# Mutants of a minibinder against 4'-phosphopantetheinyl transferase

The target is 4'-phosphopantetheinyl transferase from Thalassospira.

Target sequence: MKKNAIIDVKTAFGGSVLWCWQRVDDLKGDRTEKRRQSSAQAWQMLGDLGHYIWPDIAGDGTYETVRQSSGQPGLIIDGVTHCASISHSRDLVAVAIAKDPDAMIGIDIEYRDPSRDIDALSRWLFDGDADGRDFYQGWCDYEAAFKATGETDPVMQSRATLIAIETMDGFSGALARLAA

Starting binder sequence: MLKELLEELKKQDLGITDEEYEKFKELMYRAQDKFENGEEVDYEGLVDEAEEHVGLIMFRLFVVKYAKFLRENGASKKLIKDVEEVLKALMYDN

This is the structural model for those sequences.
Amino acid sequence: MKKNAIIDVKTAFGGSVLWCWQRVDDLKGDRTEKRRQSSAQAWQMLGDLGHYIWPDIAGDGTYETVRQSSGQPGLIIDGVTHCASISHSRDLVAVAIAKDPDAMIGIDIEYRDPSRDIDALSRWLFDGDADGRDFYQGWCDYEAAFKATGETDPVMQSRATLIAIETMDGFSGALARLAA
Amino acid sequence: MLKELLEELKKQDLGITDEEYEKFKELMYRAQDKFENGEEVDYEGLVDEAEEHVGLIMFRLFVVKYAKFLRENGASKKLIKDVEEVLKALMYDN
């Protein structure tokens, strides 16, 4: 297995959030086994992205990927916890880190599976008011906003700032940030 | 309240076979029973089994709708919190 450095680190929200994505090759086994492999790569990528952002800490500082008490991923840098976020879908993995330790973030990516009944899913997601909205982008927006705010109510989710993100062809994505 | 939402799921005709729906329904009632009895719920196992029956996007959306339904219908704070913890496990470990 080739050891990968983070090659194409992206910025968002004026440089306050850094994120990246990778294709995952050679996933093996059933759906559950593949999801676990993707998750393991995501955690590795989160560590690599943290190292990219704070390279001096990796030398002799304290540096740790963690699951926060809220359930969110995080990165501890010299005793300070930064919010992180992970998403994976099919053969794509994406991770993000907030540089501001008081900010909360969420990232989500989804394969746009053409075999799904999008009309029915859209009716559920939008409570019958699809209004020309794209299901996959809407779902990514919802998941990212939920991750950043911890809220299921779209009105409460609106406190977060959302952007669409581009990864591989055939995927939708969103990144959300909630300032402290 | 779970019954009503499961019936709504069936009405939506999302390409789920009758067998897949019945297995998902059984899973949802089993999880509810464990919550009500104070038993520990294996969230990873719950997610894996739900994915096999209805797929992960559908399951996540179902839990989102259930949380909304509970809030709108004045369900107990405990039940709402329990469902929201399931949603956090689904979203943050994604």
């Amino acid at each position: 297995m080739k050891k990968n450095a983070i090659i194409d680190v992206k910025t968002a929200f004026g440089g306050s959030v850094l994120w990246c994505w990778q294709r995952v090759d050679d996933l093996k086994g059933d759906r559950t086994e593949k999801r676990r492999q993707s998750s393991a790569q995501a955690w590795q990528m989160l560590g690599d992205l943290g190292h990219y952002i704070w390279p001096d800490i990796a030398g002799d500082g304290t540096y740790e990927t963690v699951r926060q008490s809220s359930g969110q991923p995080g990165l501890i840098i010299d005793g300070v916890t930064h919010c992180a976020s992970i998403s994976h879908s099919r053969d794509l993995v994406a991770v993000a880190i907030a540089k501001d330790p008081d900010a909360m973030i969420g990232i989500d990516i989804e394969y746009r599976d053409p075999s799904r009944d999008i009309d029915a899913l859209s009716r559920w997601l939008f409570d019958g008011d699809a209004d020309g909205r794209d299901f996959y982008q809407g779902w990514c927006d919802y998941e990212a906003a939920f991750k950043a705010t911890g809220e299921t109510d779209p009105v409460m989710q609106s406190r977060a700032t959302l952007i669409a993100i581009e990864t591989m062809d055939g995927f939708s994505g969103a990144l959300a940030r909630l300032a402290a | 309240m779970l019954k009503e939402l499961l019936e709504e799921l069936k009405k939506q005709d999302l390409g789920i076979t009758d067998e897949e729906y019945e297995k998902f329904k059984e899973l949802m009632y089993r999880a509810q029973d464990k919550f009500e009895n104070g038993e520990e719920v294996d969230y990873e196992g719950l997610v894996d089994e739900a994915e096999e029956h209805v797929g992960l996007i559908m399951f996540r959306l179902f839990v989102v709708k259930y949380a909304k339904f509970l809030r709108e219908n004045g369900a107990s704070k405990k039940l709402i919190k329990d469902v929201e913890e399931v949603l956090k496990a689904l979203m943050y470990d994604n």

All structures and binding changes here are computed predictions, not measurements.

## Binder helices 1 and 4

The first mutant carries R71H in binder helix 4, where R71 has no lasting contact with the target. Judged against the starting binder, its predicted hold is firmer. H71 lies against target T152 and D153, hydrogen bonding to T152 and to the backbone of D153. A compact polar side chain probably suits this target loop better than a long, flexible one. This mutant becomes the working design.

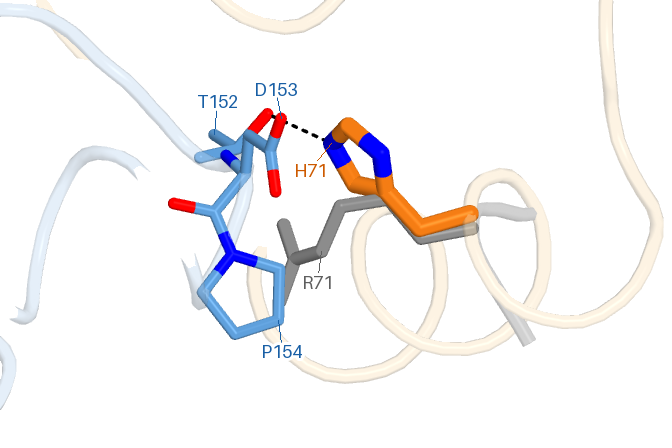
R71H near target T152, D153 and P154, with the old side chain overlaid in gray, the new one in orange and target residues in blue. Each close-up shows one of several predicted models, with close polar atoms joined by dashes; the text counts only contacts that most of the models share.

E8M replaces a helix 1 glutamate that rests on target W124. The result is predicted to be a looser binder than the working design. M8 makes no stable contact, and binder L5 also leaves W124, suggesting that glutamate holds this edge in place better. E8 stays.

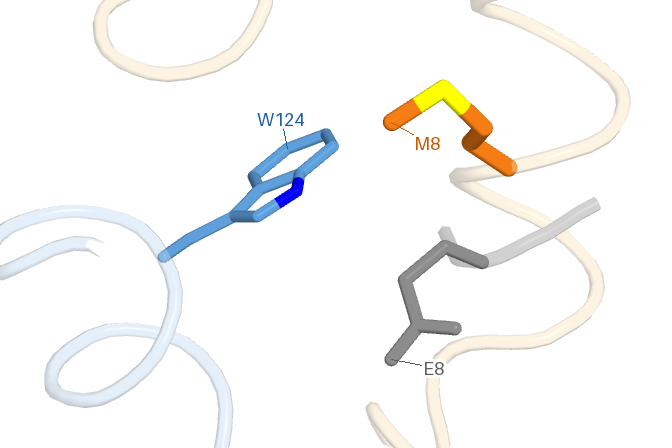
E8M beside target W124.

H71L puts leucine in place of the histidine bonded to target T152 and D153. The modelled grip loosens. L71 still touches T152, but its side chain cannot form hydrogen bonds, which likely explains the loss. H71 is kept.

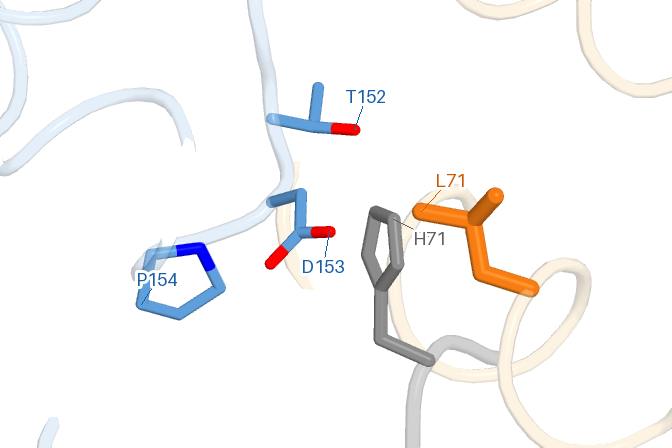
H71L with target T152, D153 and P154.

I57V shortens a helix 4 residue that contacts target R116. Compared with the working design, the mutant shows a loss of predicted affinity. V57 touches target F135 instead of R116 and may be too small to fill the space between them. The mutation is dropped.

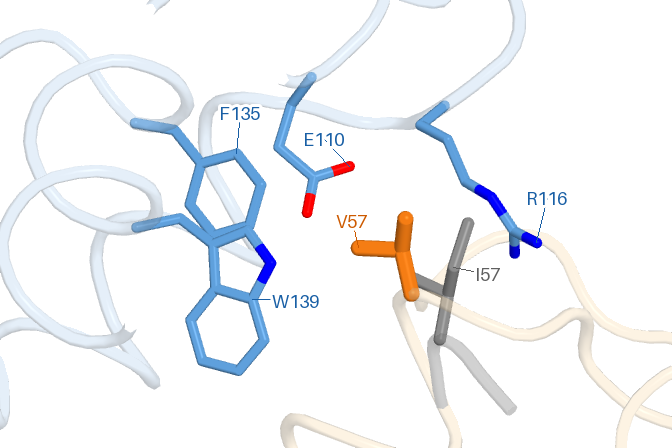
I57V among target E110, R116, F135 and W139.

K68M removes a helix 4 lysine that hydrogen bonds to the backbone of target L125. The computed hold is looser than the working design's. M68 leans on target Y142, but this nonpolar contact apparently does not make up for the lost bond and charge. K68 remains.

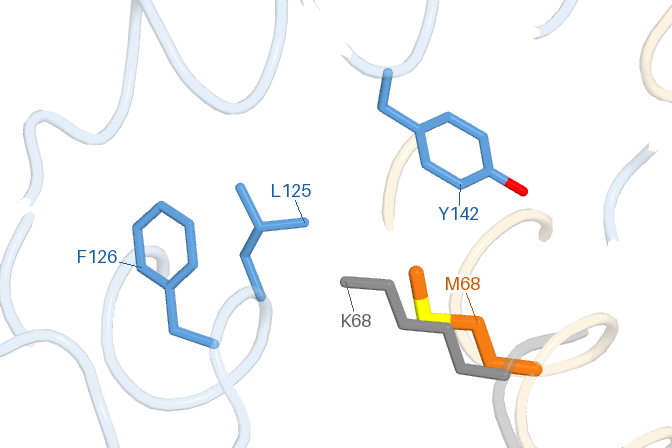
K68M near target L125, F126 and Y142.

E8F places an aromatic ring where the helix 1 glutamate meets target W124. This mutant is expected to bind less tightly than the working design. F8 still contacts W124, but binder I57, L61 and V64 lose touch with target R116, F135 and W139, respectively. As with methionine, a nonpolar replacement may shift how the binder sits, and E8 is retained.

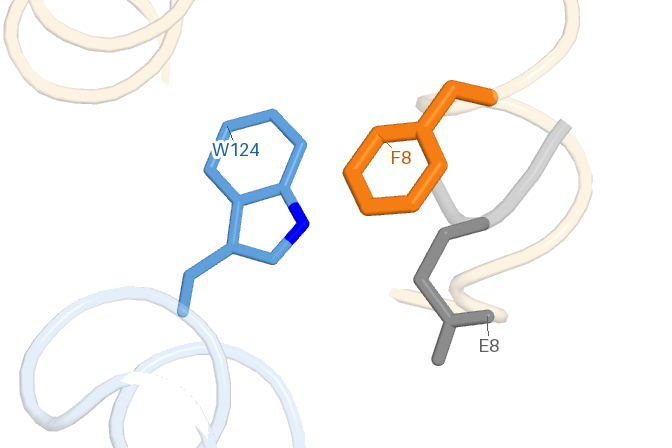
E8F beside target W124.

## The target's W124 helix and T152 loop

L14F enlarges a binder loop residue lying against target A120 and L121. The predicted grip neither tightens nor loosens. F14 also reaches target W124, while binder L61 trades target F135 for W124, so gains and losses may cancel. The working design keeps L14.

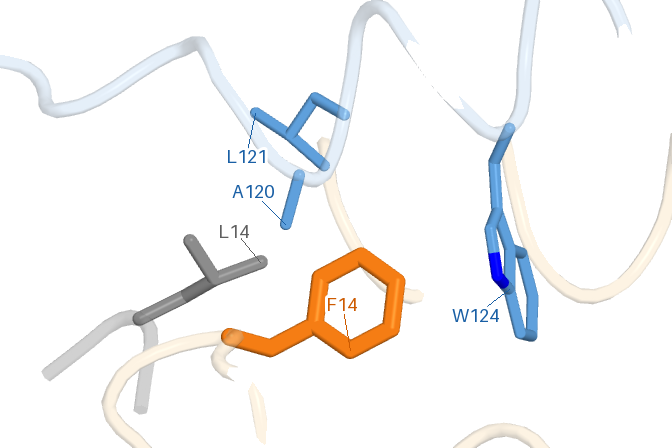
L14F with target A120, L121 and W124.

E84Y changes a helix 5 glutamate that touches target E151, despite their like charges, and hydrogen bonds to the side chain and backbone of target T152. Relative to the working design, computed affinity falls. Y84 still touches and bonds to T152, but the backbone bond and the E151 contact are gone. Glutamate's fit to this loop seems to outweigh any repulsion, and E84 stays.

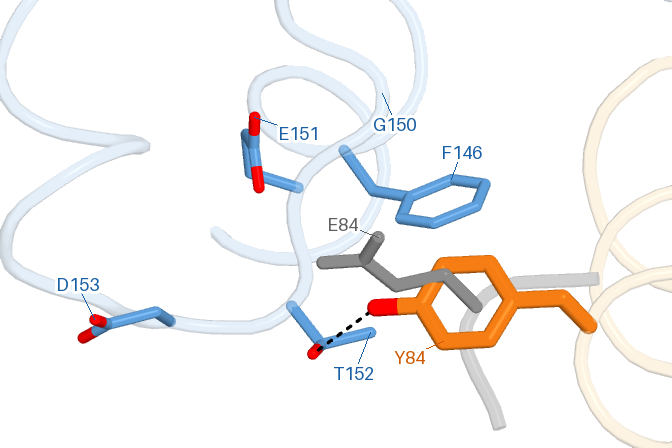
E84Y near target F146, G150, E151, T152 and D153.

H71A strips away the helix 4 ring that bonds to target T152 and D153. Against the working design, the predicted hold is weaker. A71 has no persistent partner, and binder E84 also loses its bonds to T152. Histidine may therefore steady the loop for its neighbor, and it is kept.

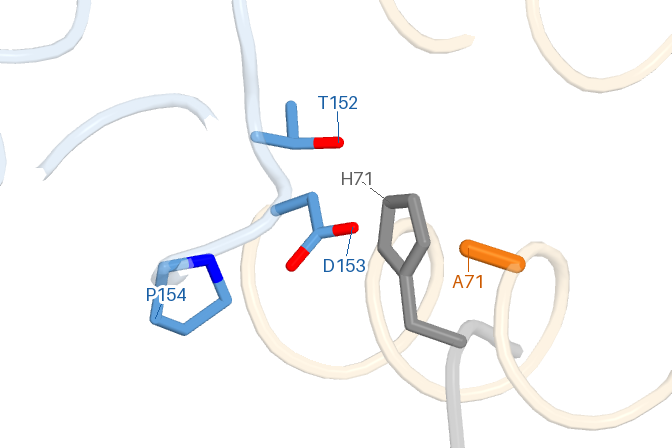
H71A with target T152, D153 and P154.

## The face of binder helix 4

I57F puts a larger, aromatic side chain in place of the isoleucine touching target R116. The resulting binder is predicted to be tighter than the working design. F57 keeps R116 and reaches target L121 and F135, while binder V64 gains target L125. Taken with the valine result, this suggests a largely hydrophobic pocket with room to fill. I57F joins R71H in the working design.

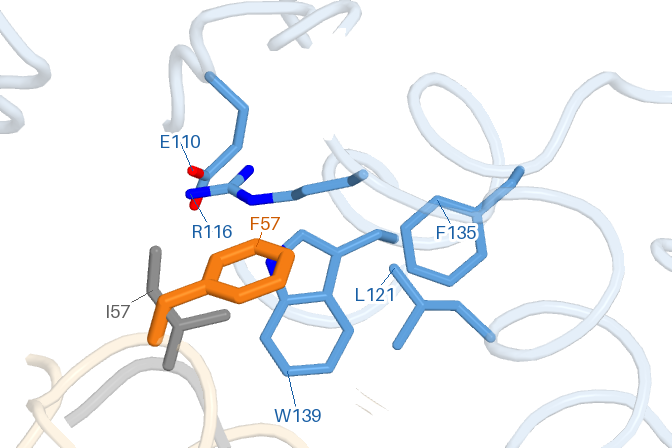
I57F among target E110, R116, L121, F135 and W139.

A67R introduces a long, charged side chain where alanine sits against target T152. The modelled grip slackens. Binder R67 hydrogen bonds to T152, but binder H71 loses its own bond to that side chain, and binder R60 loses salt bridges to target E110 and E143. Although helix 3 gains contacts, the arginine seems to displace more useful ones. A67 stays.

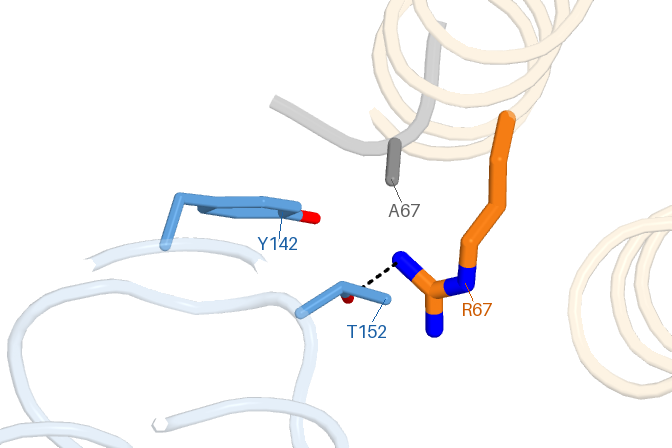
A67R near target Y142 and T152.

H71N substitutes an amide for the histidine, which now bonds to target T152 and D153 and also touches P154. In comparison with the working design, predicted affinity is about unchanged. N71 hydrogen bonds to T152 and contacts P154, supporting the idea that a compact hydrogen-bonding group matters more than the ring. H71 is carried forward.

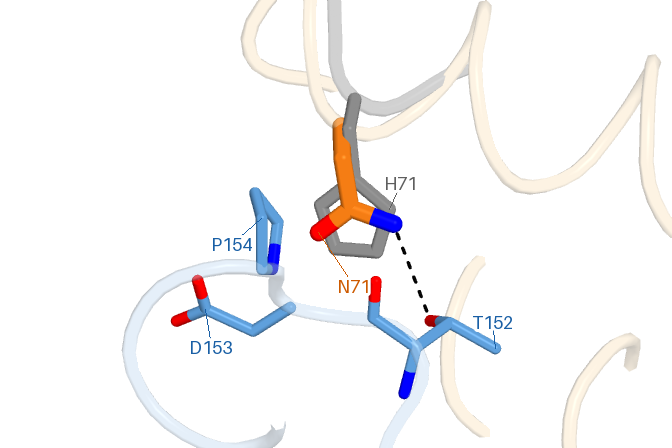
H71N with target T152, D153 and P154.

## Target arginines and the surface around W124

D93L removes an aspartate in the binder's tail that forms a salt bridge with target R67. The computed hold is neither firmer nor looser than the working design's. L93 settles against target R35, perhaps offsetting the lost charge pair. D93 remains.

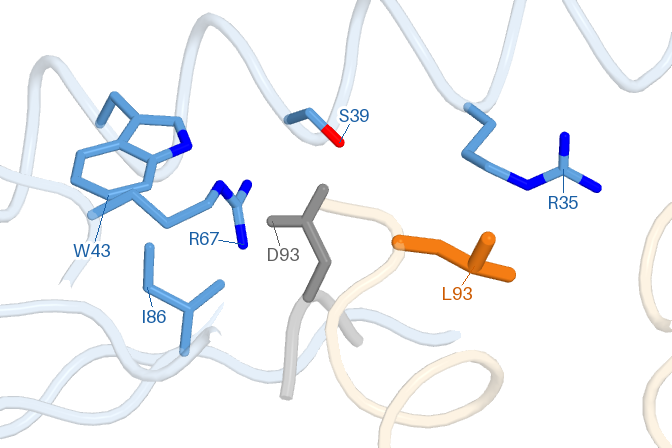
D93L among target R35, S39, W43, R67 and I86.

L61V trims a helix 4 leucine nestled against target L125, F135 and W139. The mutant is expected to bind about as tightly as the working design. V61 touches target W124 and W139, and binder F57 and M58 gain target W139 and L121, respectively. These neighbors may compensate for the smaller side chain. L61 is kept.

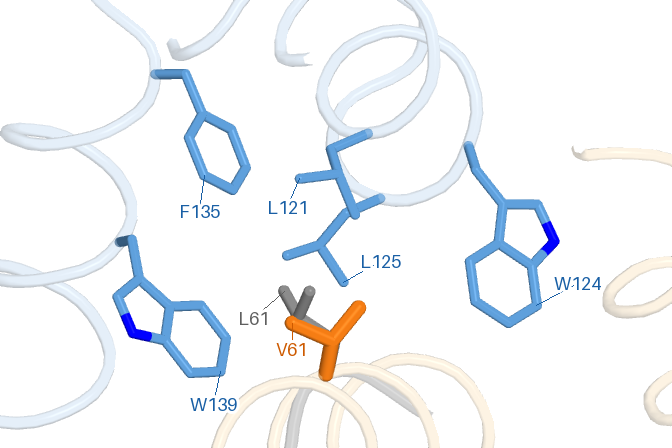
L61V with target L121, W124, L125, F135 and W139.

L5F enlarges a helix 1 leucine that contacts target W124. The predicted grip tightens. F5 only grazes W124, so its own contacts do not explain the gain. In binder helix 3, E44 gains a salt bridge to target R36, and D48 to target R35 and R36, which may reflect a shift in how the binder sits. L5F enters the working design.

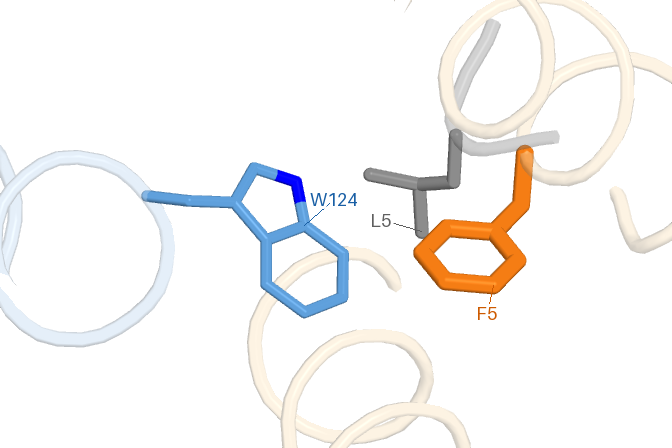
L5F beside target W124.

## The interface as a whole

The best design is L5F+I57F+R71H, predicted to bind far better than the starting binder.

Its sequence: MLKEFLEELKKQDLGITDEEYEKFKELMYRAQDKFENGEEVDYEGLVDEAEEHVGLFMFRLFVVKYAKFLHENGASKKLIKDVEEVLKALMYDN

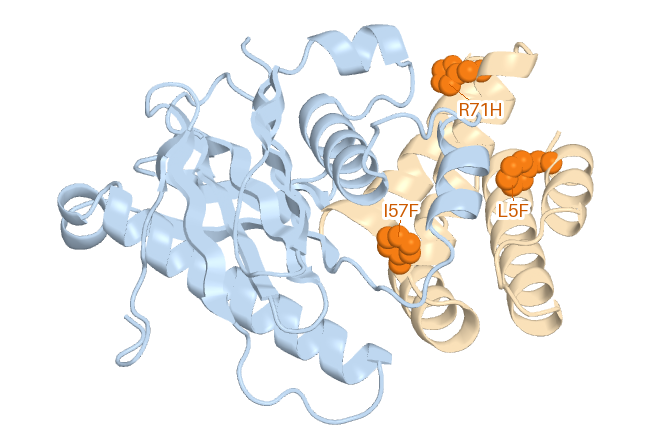
The whole complex, with the target in pale blue, the binder in pale orange and the side chains of L5F+I57F+R71H as orange spheres.

The predictions favor a hydrophobic face on binder helix 4, with F57, L61 and V64 covering the target patch formed by L121, L125, F135, W139 and Y142. Position 57 does best with a large aromatic side chain, while position 61 tolerates valine. At the target's T152 loop, they favor hydrogen bonding from histidine or asparagine at binder position 71 and glutamate at 84, with a small residue at 67.

Around this center, binder L9, L14, F62 and K65 surround target W124, the acidic residues of helix 3 pair with target R35 and R36, and binder M91 and Y92 lie against target K147. Most of these contacts are untested by mutation. Phenylalanine is favored at binder position 5, probably for an indirect reason.

The changes to avoid, according to the predictions, are methionine or phenylalanine at binder position 8, valine at 57, arginine at 67, methionine at 68, tyrosine at 84, and arginine, leucine or alanine at 71. Added bulk appears useful where a hydrophobic pocket has room, and costly where it displaces hydrogen bonds to the target's T152 loop.